A proline in a helical stretch of the target lay at the heart of this binding site, with hydrophobic and charged side chains around it. The target was a bacterial recombinase domain-containing protein, possibly just one domain of it, and the binder was a 119-residue nanobody. All structures and binding effects described here were predicted by computation, and none was measured.

Target sequence: MKLPYGYVLAGEEIIVHEGKADVVRSIFEYYLVGASLGKIVDMLFAKSIPSPTGNPKWTRAAVDKLLTNKKYIPIVGMKVYLDTQFEKGHRCNVDYDKAGHPRKSTRYQSSSIEME

Starting nanobody: QVQLVESGGGLVQPGGSLRLSCAASGSGIKILLVGWYRQAPGEQRESVASMDYRGRTYYADSVKGRFTISRDNAKNTVALQMNSLKPEDTAVYYCHAFVVRRRQIDEYWGQGTQVTVSS

This is the structural model for those sequences.
Amino acid sequence: MKLPYGYVLAGEEIIVHEGKADVVRSIFEYYLVGASLGKIVDMLFAKSIPSPTGNPKWTRAAVDKLLTNKKYIPIVGMKVYLDTQFEKGHRCNVDYDKAGHPRKSTRYQSSSIEME
Amino acid sequence: QVQLVESGGGLVQPGGSLRLSCAASGSGIKILLVGWYRQAPGEQRESVASMDYRGRTYYADSVKGRFTISRDNAKNTVALQMNSLKPEDTAVYYCHAFVVRRRQIDEYWGQGTQVTVSS
Repeated sequence: MKLPYGYVLAGEEIIVHEGKADVVRSIFEYYLVGASLGKIVDMLFAKSIPSPTGNPKWTRAAVDKLLTNKKYIPIVGMKVYLDTQFEKGHRCNVDYDKAGHPRKSTRYQSSSIEME
Repeated sequence: QVQLVESGGGLVQPGGSLRLSCAASGSGIKILLVGWYRQAPGEQRESVASMDYRGRTYYADSVKGRFTISRDNAKNTVALQMNSLKPEDTAVYYCHAFVVRRRQIDEYWGQGTQVTVSS
């Protein structure tokens, strides 16, 4: 069985690994302050935080998948999750419903605020 | 298997109150997040209120100050106190939870309870 990053088995019980949960919270926070997916990857690498598969560097796809995974609502909270889906829609011209599902997409150039 | 069972819906006049309850059943369950969604006819389902495993709460802006979520860990139930109800609160209300059971994290929904606010 493969658990989402931030959740671990402790015997027969799944628990939140708080150290990894803090990484998850940081990824959402970086995104909400305007960081691109690539910038987030670079920031995780600079902090020596390996990917869920153990690679030294996350992929943009892995960060994007994490940001859309509803199983992170218990870790980041409903407000952060919903704000993130709204921001993703704004950047990609995609409307997300109030439960966080994409409804349509239109591609054009990103205008997110870069973090230094 | 996990079941979420709602109760407490009904017809109420504007300005009135209702208390929804949701009971989670099943052996060996741990609730990571529990809360309420609602859906009015022709509209998308929306998150109304939730409480996570750390006790943090969320409320939609449209209900802040009027609705209160609470949890009774001994009875494994969650309640939504709805005060100062408005016609726009009319919807089917669904209990929703992220639950750990048998080494899996899964999302569960109740069947819904109708709340109608009308004179």

Residues are numbered sequentially along each chain, not by an antibody scheme. Every replacement was made in the nanobody, on the best design up to that point, called the working design.

The first variant changed Y to F at position 53 in CDR2. The tyrosine had rested against target V16 and the central proline, P74, and hydrogen-bonded to target E18 and R25. The variant was far less likely to bind, by the model, and had no reliable pose. Phenylalanine keeps the ring but lacks the hydroxyl, which suggests that those hydrogen bonds mattered.

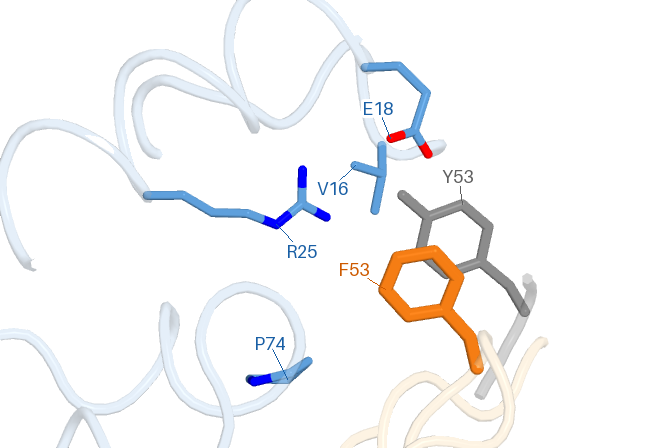
Y to F at position 53 near target V16, E18, R25 and P74, with the old side chain gray, the new one orange and target residues blue. Dashes in these pictures mark polar contacts in a single prediction; only those that persist from model to model count as bonds in the text.

In CDR3, E to D at position 107 shortened a side chain that had only grazed target K70. This variant came out ahead in the prediction and became the working design. The aspartate lay against K70 and formed a salt bridge with it. The pose also shifted, bringing framework residues Y37 and Q44 to target I113 and S112, and moving binder R56 away from the like-charged target R25. The shorter acid probably suited the lysine better, though these other changes may have contributed.

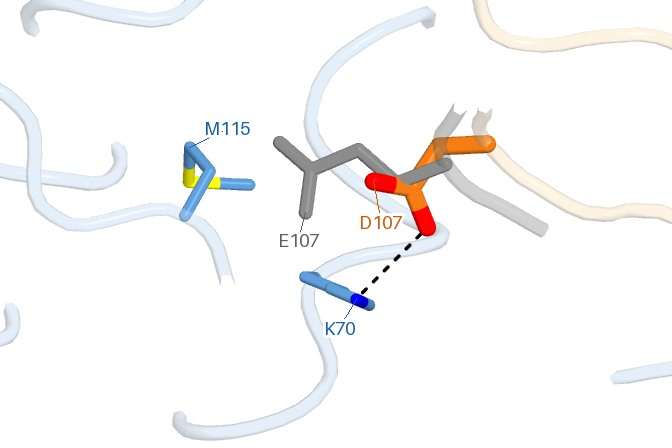
E to D at position 107 with target K70 and M115, the old binder overlaid on the new pose.

F to W at position 98 enlarged a CDR3 ring that sat against target K70, I73 and P74. The result was expected to be a weaker binder. Tryptophan added target K71 to those contacts, but binder I105 lost its packing against that lysine and binder Q44 lost its hydrogen bond. The larger ring may have crowded its neighbors.

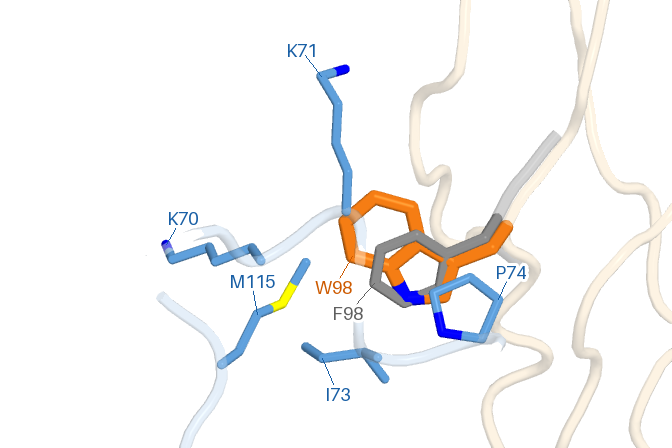
F to W at position 98 beside target K70, K71, I73, P74 and M115.

Further along CDR3 came I to S at position 105. The isoleucine had touched target Y7, I14 and K71, with a backbone hydrogen bond to K71. Serine fell far behind in the prediction, and the complex could not be placed with confidence. A small polar side chain presumably left this largely hydrophobic patch uncovered.

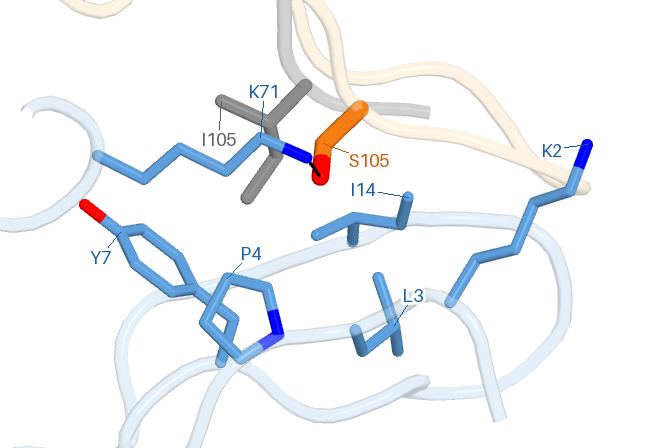
I to S at position 105 among target P4, Y7, I14 and K71.

D to Y at position 107 replaced the aspartate paired with target K70. By the model, this variant was less likely to bind. Tyrosine still leaned on the lysine but could not form the salt bridge, so charge seemed to count for more here than contact alone.

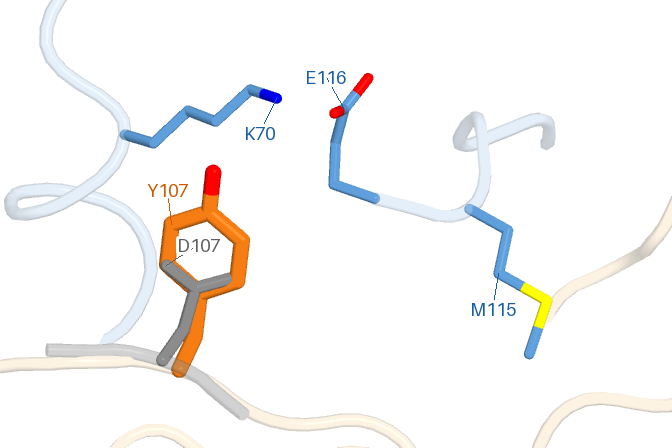
D to Y at position 107 near target K70, M115 and E116.

Y to F at position 53 was then tried with D107 in place, where the tyrosine touched target V16 and E18 and hydrogen-bonded to E18 and R25. The variant was expected to be a much weaker binder. Again no dependable pose emerged, reinforcing the case for the hydroxyl.

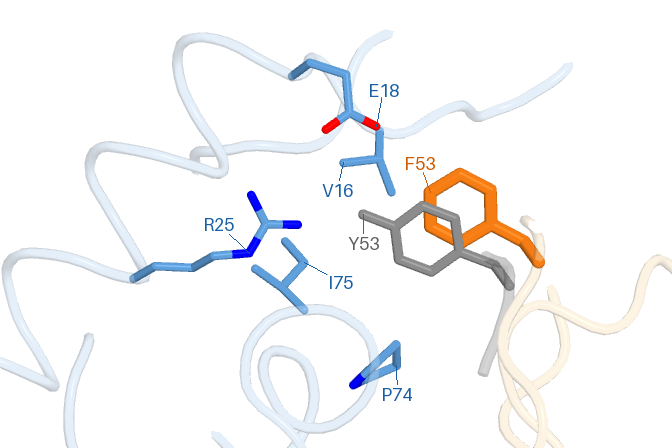
Y to F at position 53 with target V16, E18, R25, P74 and I75.

Next door, D to P at position 52 altered a residue in only marginal contact with target P74. It came out far behind in the prediction, without a trustworthy pose. So light a contact does not explain the loss, but proline may have distorted the loop that presents binder Y53.

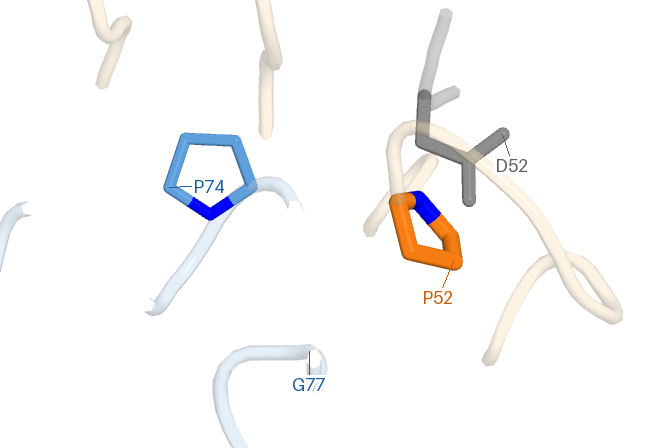
D to P at position 52 beside target P74 and G77.

In CDR1, L to N at position 32 exchanged a leucine that lay against target Y7 and P74. The model made this variant far less likely to bind and settled on no clear pose. Asparagine is similar in size but polar, and was probably a poor partner for those two rings.

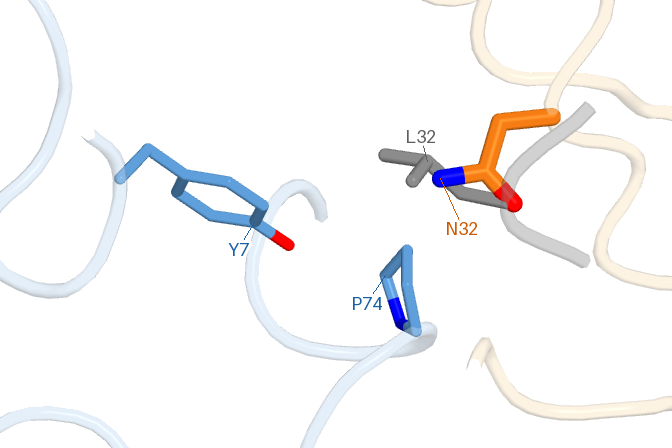
L to N at position 32 next to target Y7 and P74.

I to L at position 105 moved the branch point of the side chain touching target Y7, I14 and K71. The variant was expected to be a stronger binder and became the working design, retaining D107. Leucine gave up I14 but kept Y7, K71 and the backbone hydrogen bond. Elsewhere, binder S47 met target M78, and binder R56 bonded to the backbone of target I75 while returning close to R25. With contacts both gained and lost, the cause was unclear, though leucine may have let the whole interface settle better.

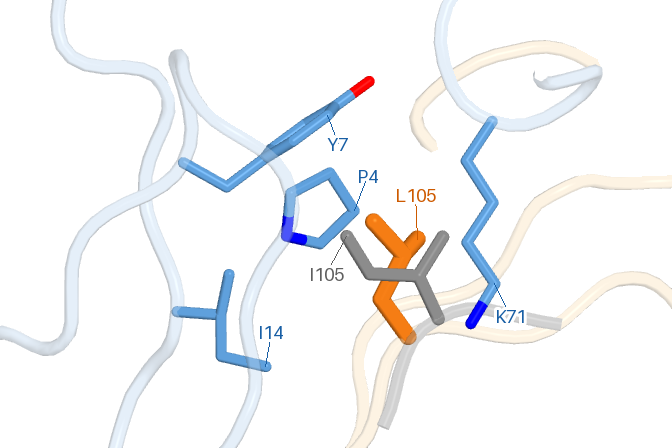
I to L at position 105 among target P4, Y7, I14 and K71.

F to W at position 98 was revisited in this background, with the phenylalanine still on target K70, I73 and P74. It came out behind in the prediction. Tryptophan again reached K71, but binder L32 lost target Y7, and the recently gained contacts of binder S47 with M78 and R56 with I75 disappeared. Extra bulk here apparently came at the expense of the fit elsewhere.

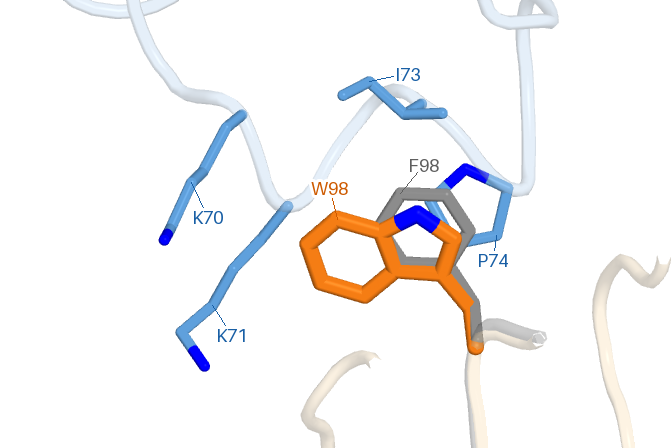
F to W at position 98 with target K70, K71, I73 and P74, the old binder overlaid on the new pose.

F to I at position 98 put a smaller, aliphatic side chain in place of the ring on those same three target residues. This variant was about as likely to bind, by the model, and the working design stood. Isoleucine touched only P74. Binder Y53 lost its hydrogen bond to target R25, while binder R56 moved away from that arginine and bonded to the backbone of P74. These shifts may have balanced out, and the position did not seem to need an aromatic ring.

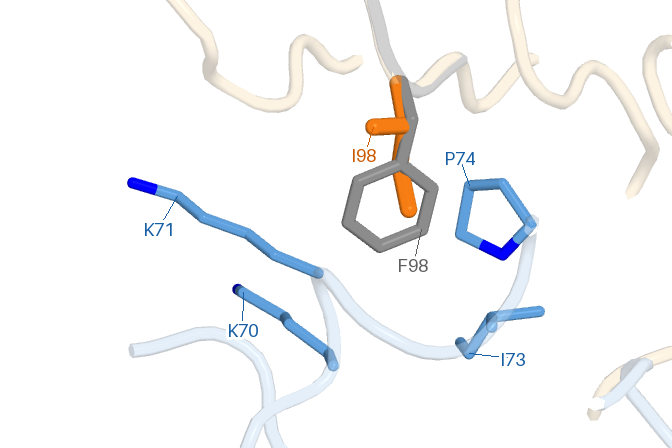
F to I at position 98 with target K70, K71, I73 and P74, the old binder overlaid on the new pose.

R to G at position 103 removed a CDR3 side chain that lay along target M1, L9 and E12 and formed a salt bridge with E12. The prediction put the variant far behind. Glycine merely brushed target L3, E12 and I14. Lost packing, lost charge pairing and a more flexible loop could all have played a part.

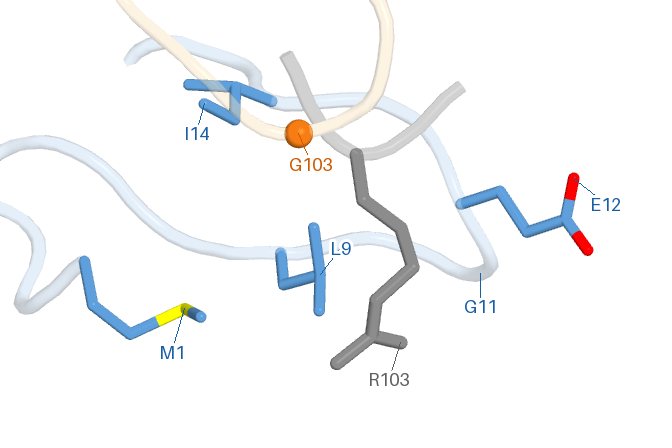
R to G at position 103 near target M1, L9, G11, E12 and I14.

D to P at position 106 replaced an aspartate that formed a salt bridge with target K71. A much weaker binder was expected from this change. Proline hardly reached K71, and binder D107 no longer packed against target K70, although binder L105 gained target P4 and I14. Losing the charge pair and constraining the backbone were both plausible causes.

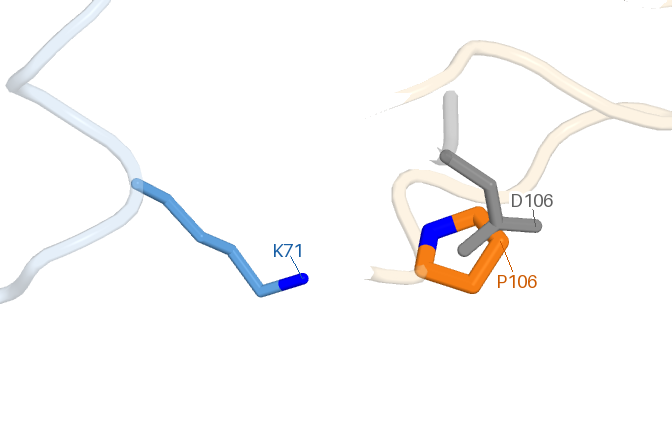
D to P at position 106 beside target K71.

V to M at position 100 lengthened a CDR3 side chain resting on target I14. The variant was much less likely to bind, by the model. Methionine reached target I15 as well, while binder R103 lost its packing against target E12. These modest changes do not account for so large a drop, but the compact valine may have helped shape the loop.

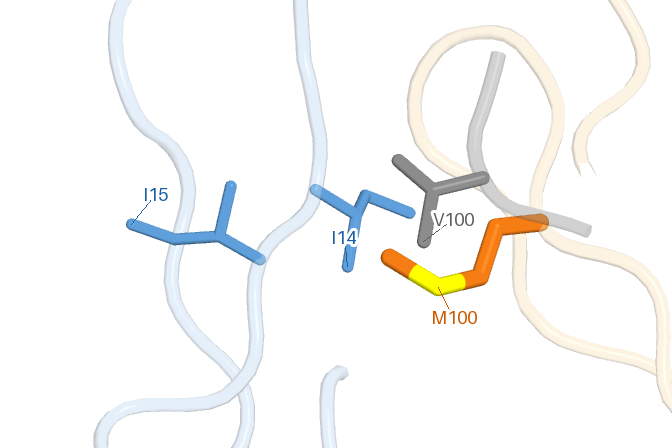
V to M at position 100 against target I14 and I15.

D to N at position 52 neutralized the CDR2 residue that scarcely touched target P74. It came out ahead in the prediction and joined L105 and D107 in the working design. Asparagine packed against P74 and hydrogen-bonded to its backbone. Binder R54 gained a salt bridge with target E18, and binder R56 moved off target R25 and I75. The likely reason was that an amide can donate a hydrogen bond to a backbone carbonyl, which a charged aspartate cannot.

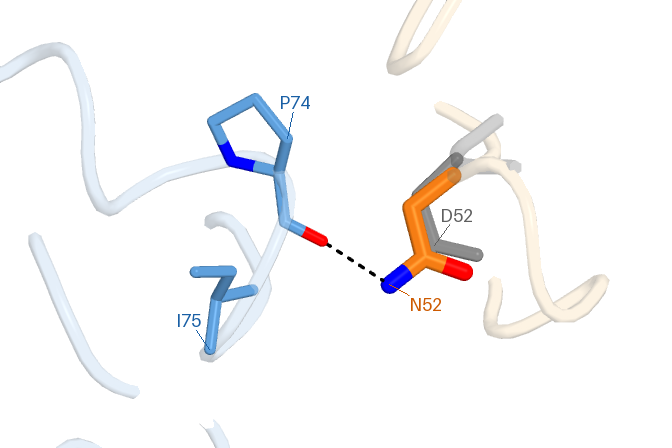
D to N at position 52 beside target P74 and I75.

Y to R at position 53 replaced a tyrosine that now touched target V16, E18 and P74 and still hydrogen-bonded to E18 and R25. The variant was expected to be a far weaker binder, and its pose was uncertain. Arginine could in principle pair with E18, but it lacked the ring and would probably have been repelled by R25.

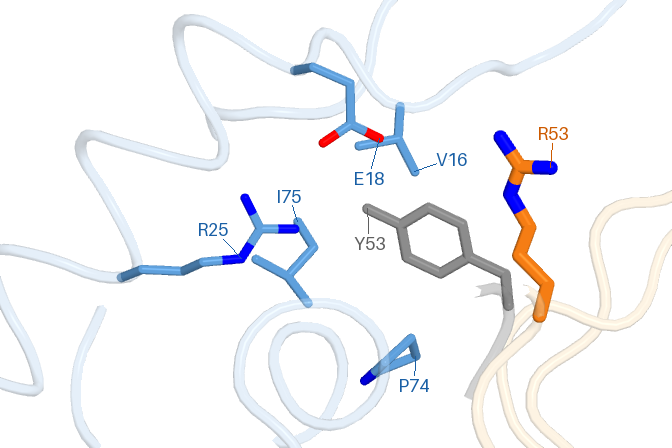
Y to R at position 53 near target V16, E18, R25 and P74, the variant overlaid on the earlier design's pose.

Y to W at position 53 set a larger ring in place of the tyrosine and its contacts with target V16, E18, R25 and P74. This variant finished far behind in the prediction. Tryptophan kept V16 and P74 but made neither hydrogen bond, and the pose shifted, separating binder N52 from P74. Of the residues tried here, only tyrosine seemed to combine the right size with a suitable polar tip.

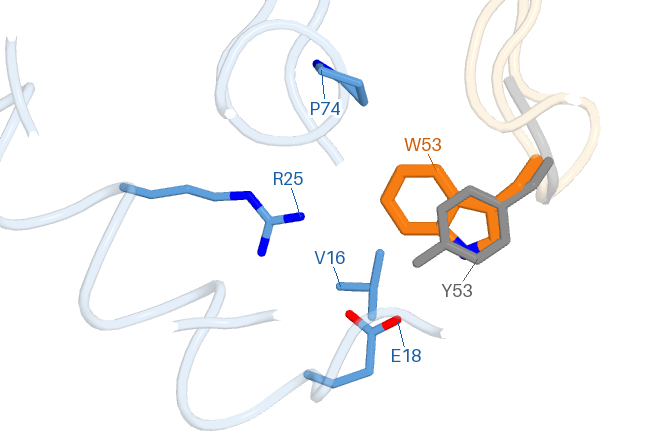
Y to W at position 53 with target V16, E18, R25 and P74, the old binder overlaid on the new pose.

The best design carried D to N at position 52, I to L at position 105 and E to D at position 107. It had a confidently modelled interface and was expected to be a much stronger binder than the starting nanobody.

Final nanobody: QVQLVESGGGLVQPGGSLRLSCAASGSGIKILLVGWYRQAPGEQRESVASMNYRGRTYYADSVKGRFTISRDNAKNTVALQMNSLKPEDTAVYYCHAFVVRRRQLDDYWGQGTQVTVSS

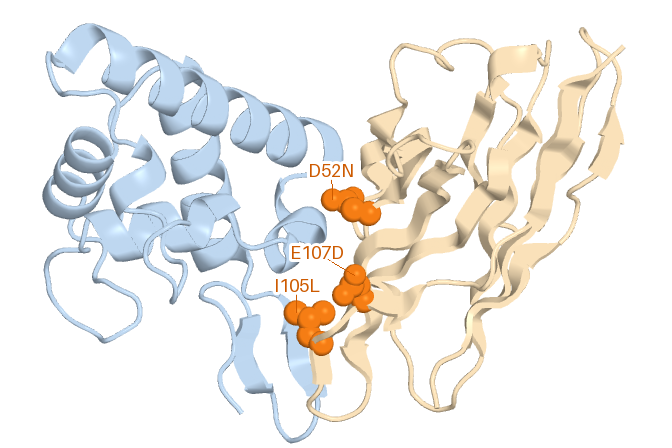
The whole final complex, with the target pale blue, the binder pale orange and the side chains that differ from the start as orange spheres.

Against this target, the predictions favored hydrophobic cover around target P74 and Y7, edged by well-placed polar groups. On the binder, that meant leucine at 32 and 105, a compact valine at 100, and phenylalanine or isoleucine at 98. CDR2 did best with tyrosine at 53, bonding to target E18 and R25, and asparagine at 52, bonding to the backbone of P74. In CDR3, the favored charges were arginine at 103 for target E12, and aspartates at 106 and 107 for target K71 and K70. Binder L33 on target I73 and P74, and Y58 on target M78, K79 and L82, also contributed contacts but were never varied. The predictions argued against polar residues at 32 or 105, added bulk at 98 or 100, proline at 52 or 106, and giving up either Y53 or the CDR3 salt bridges.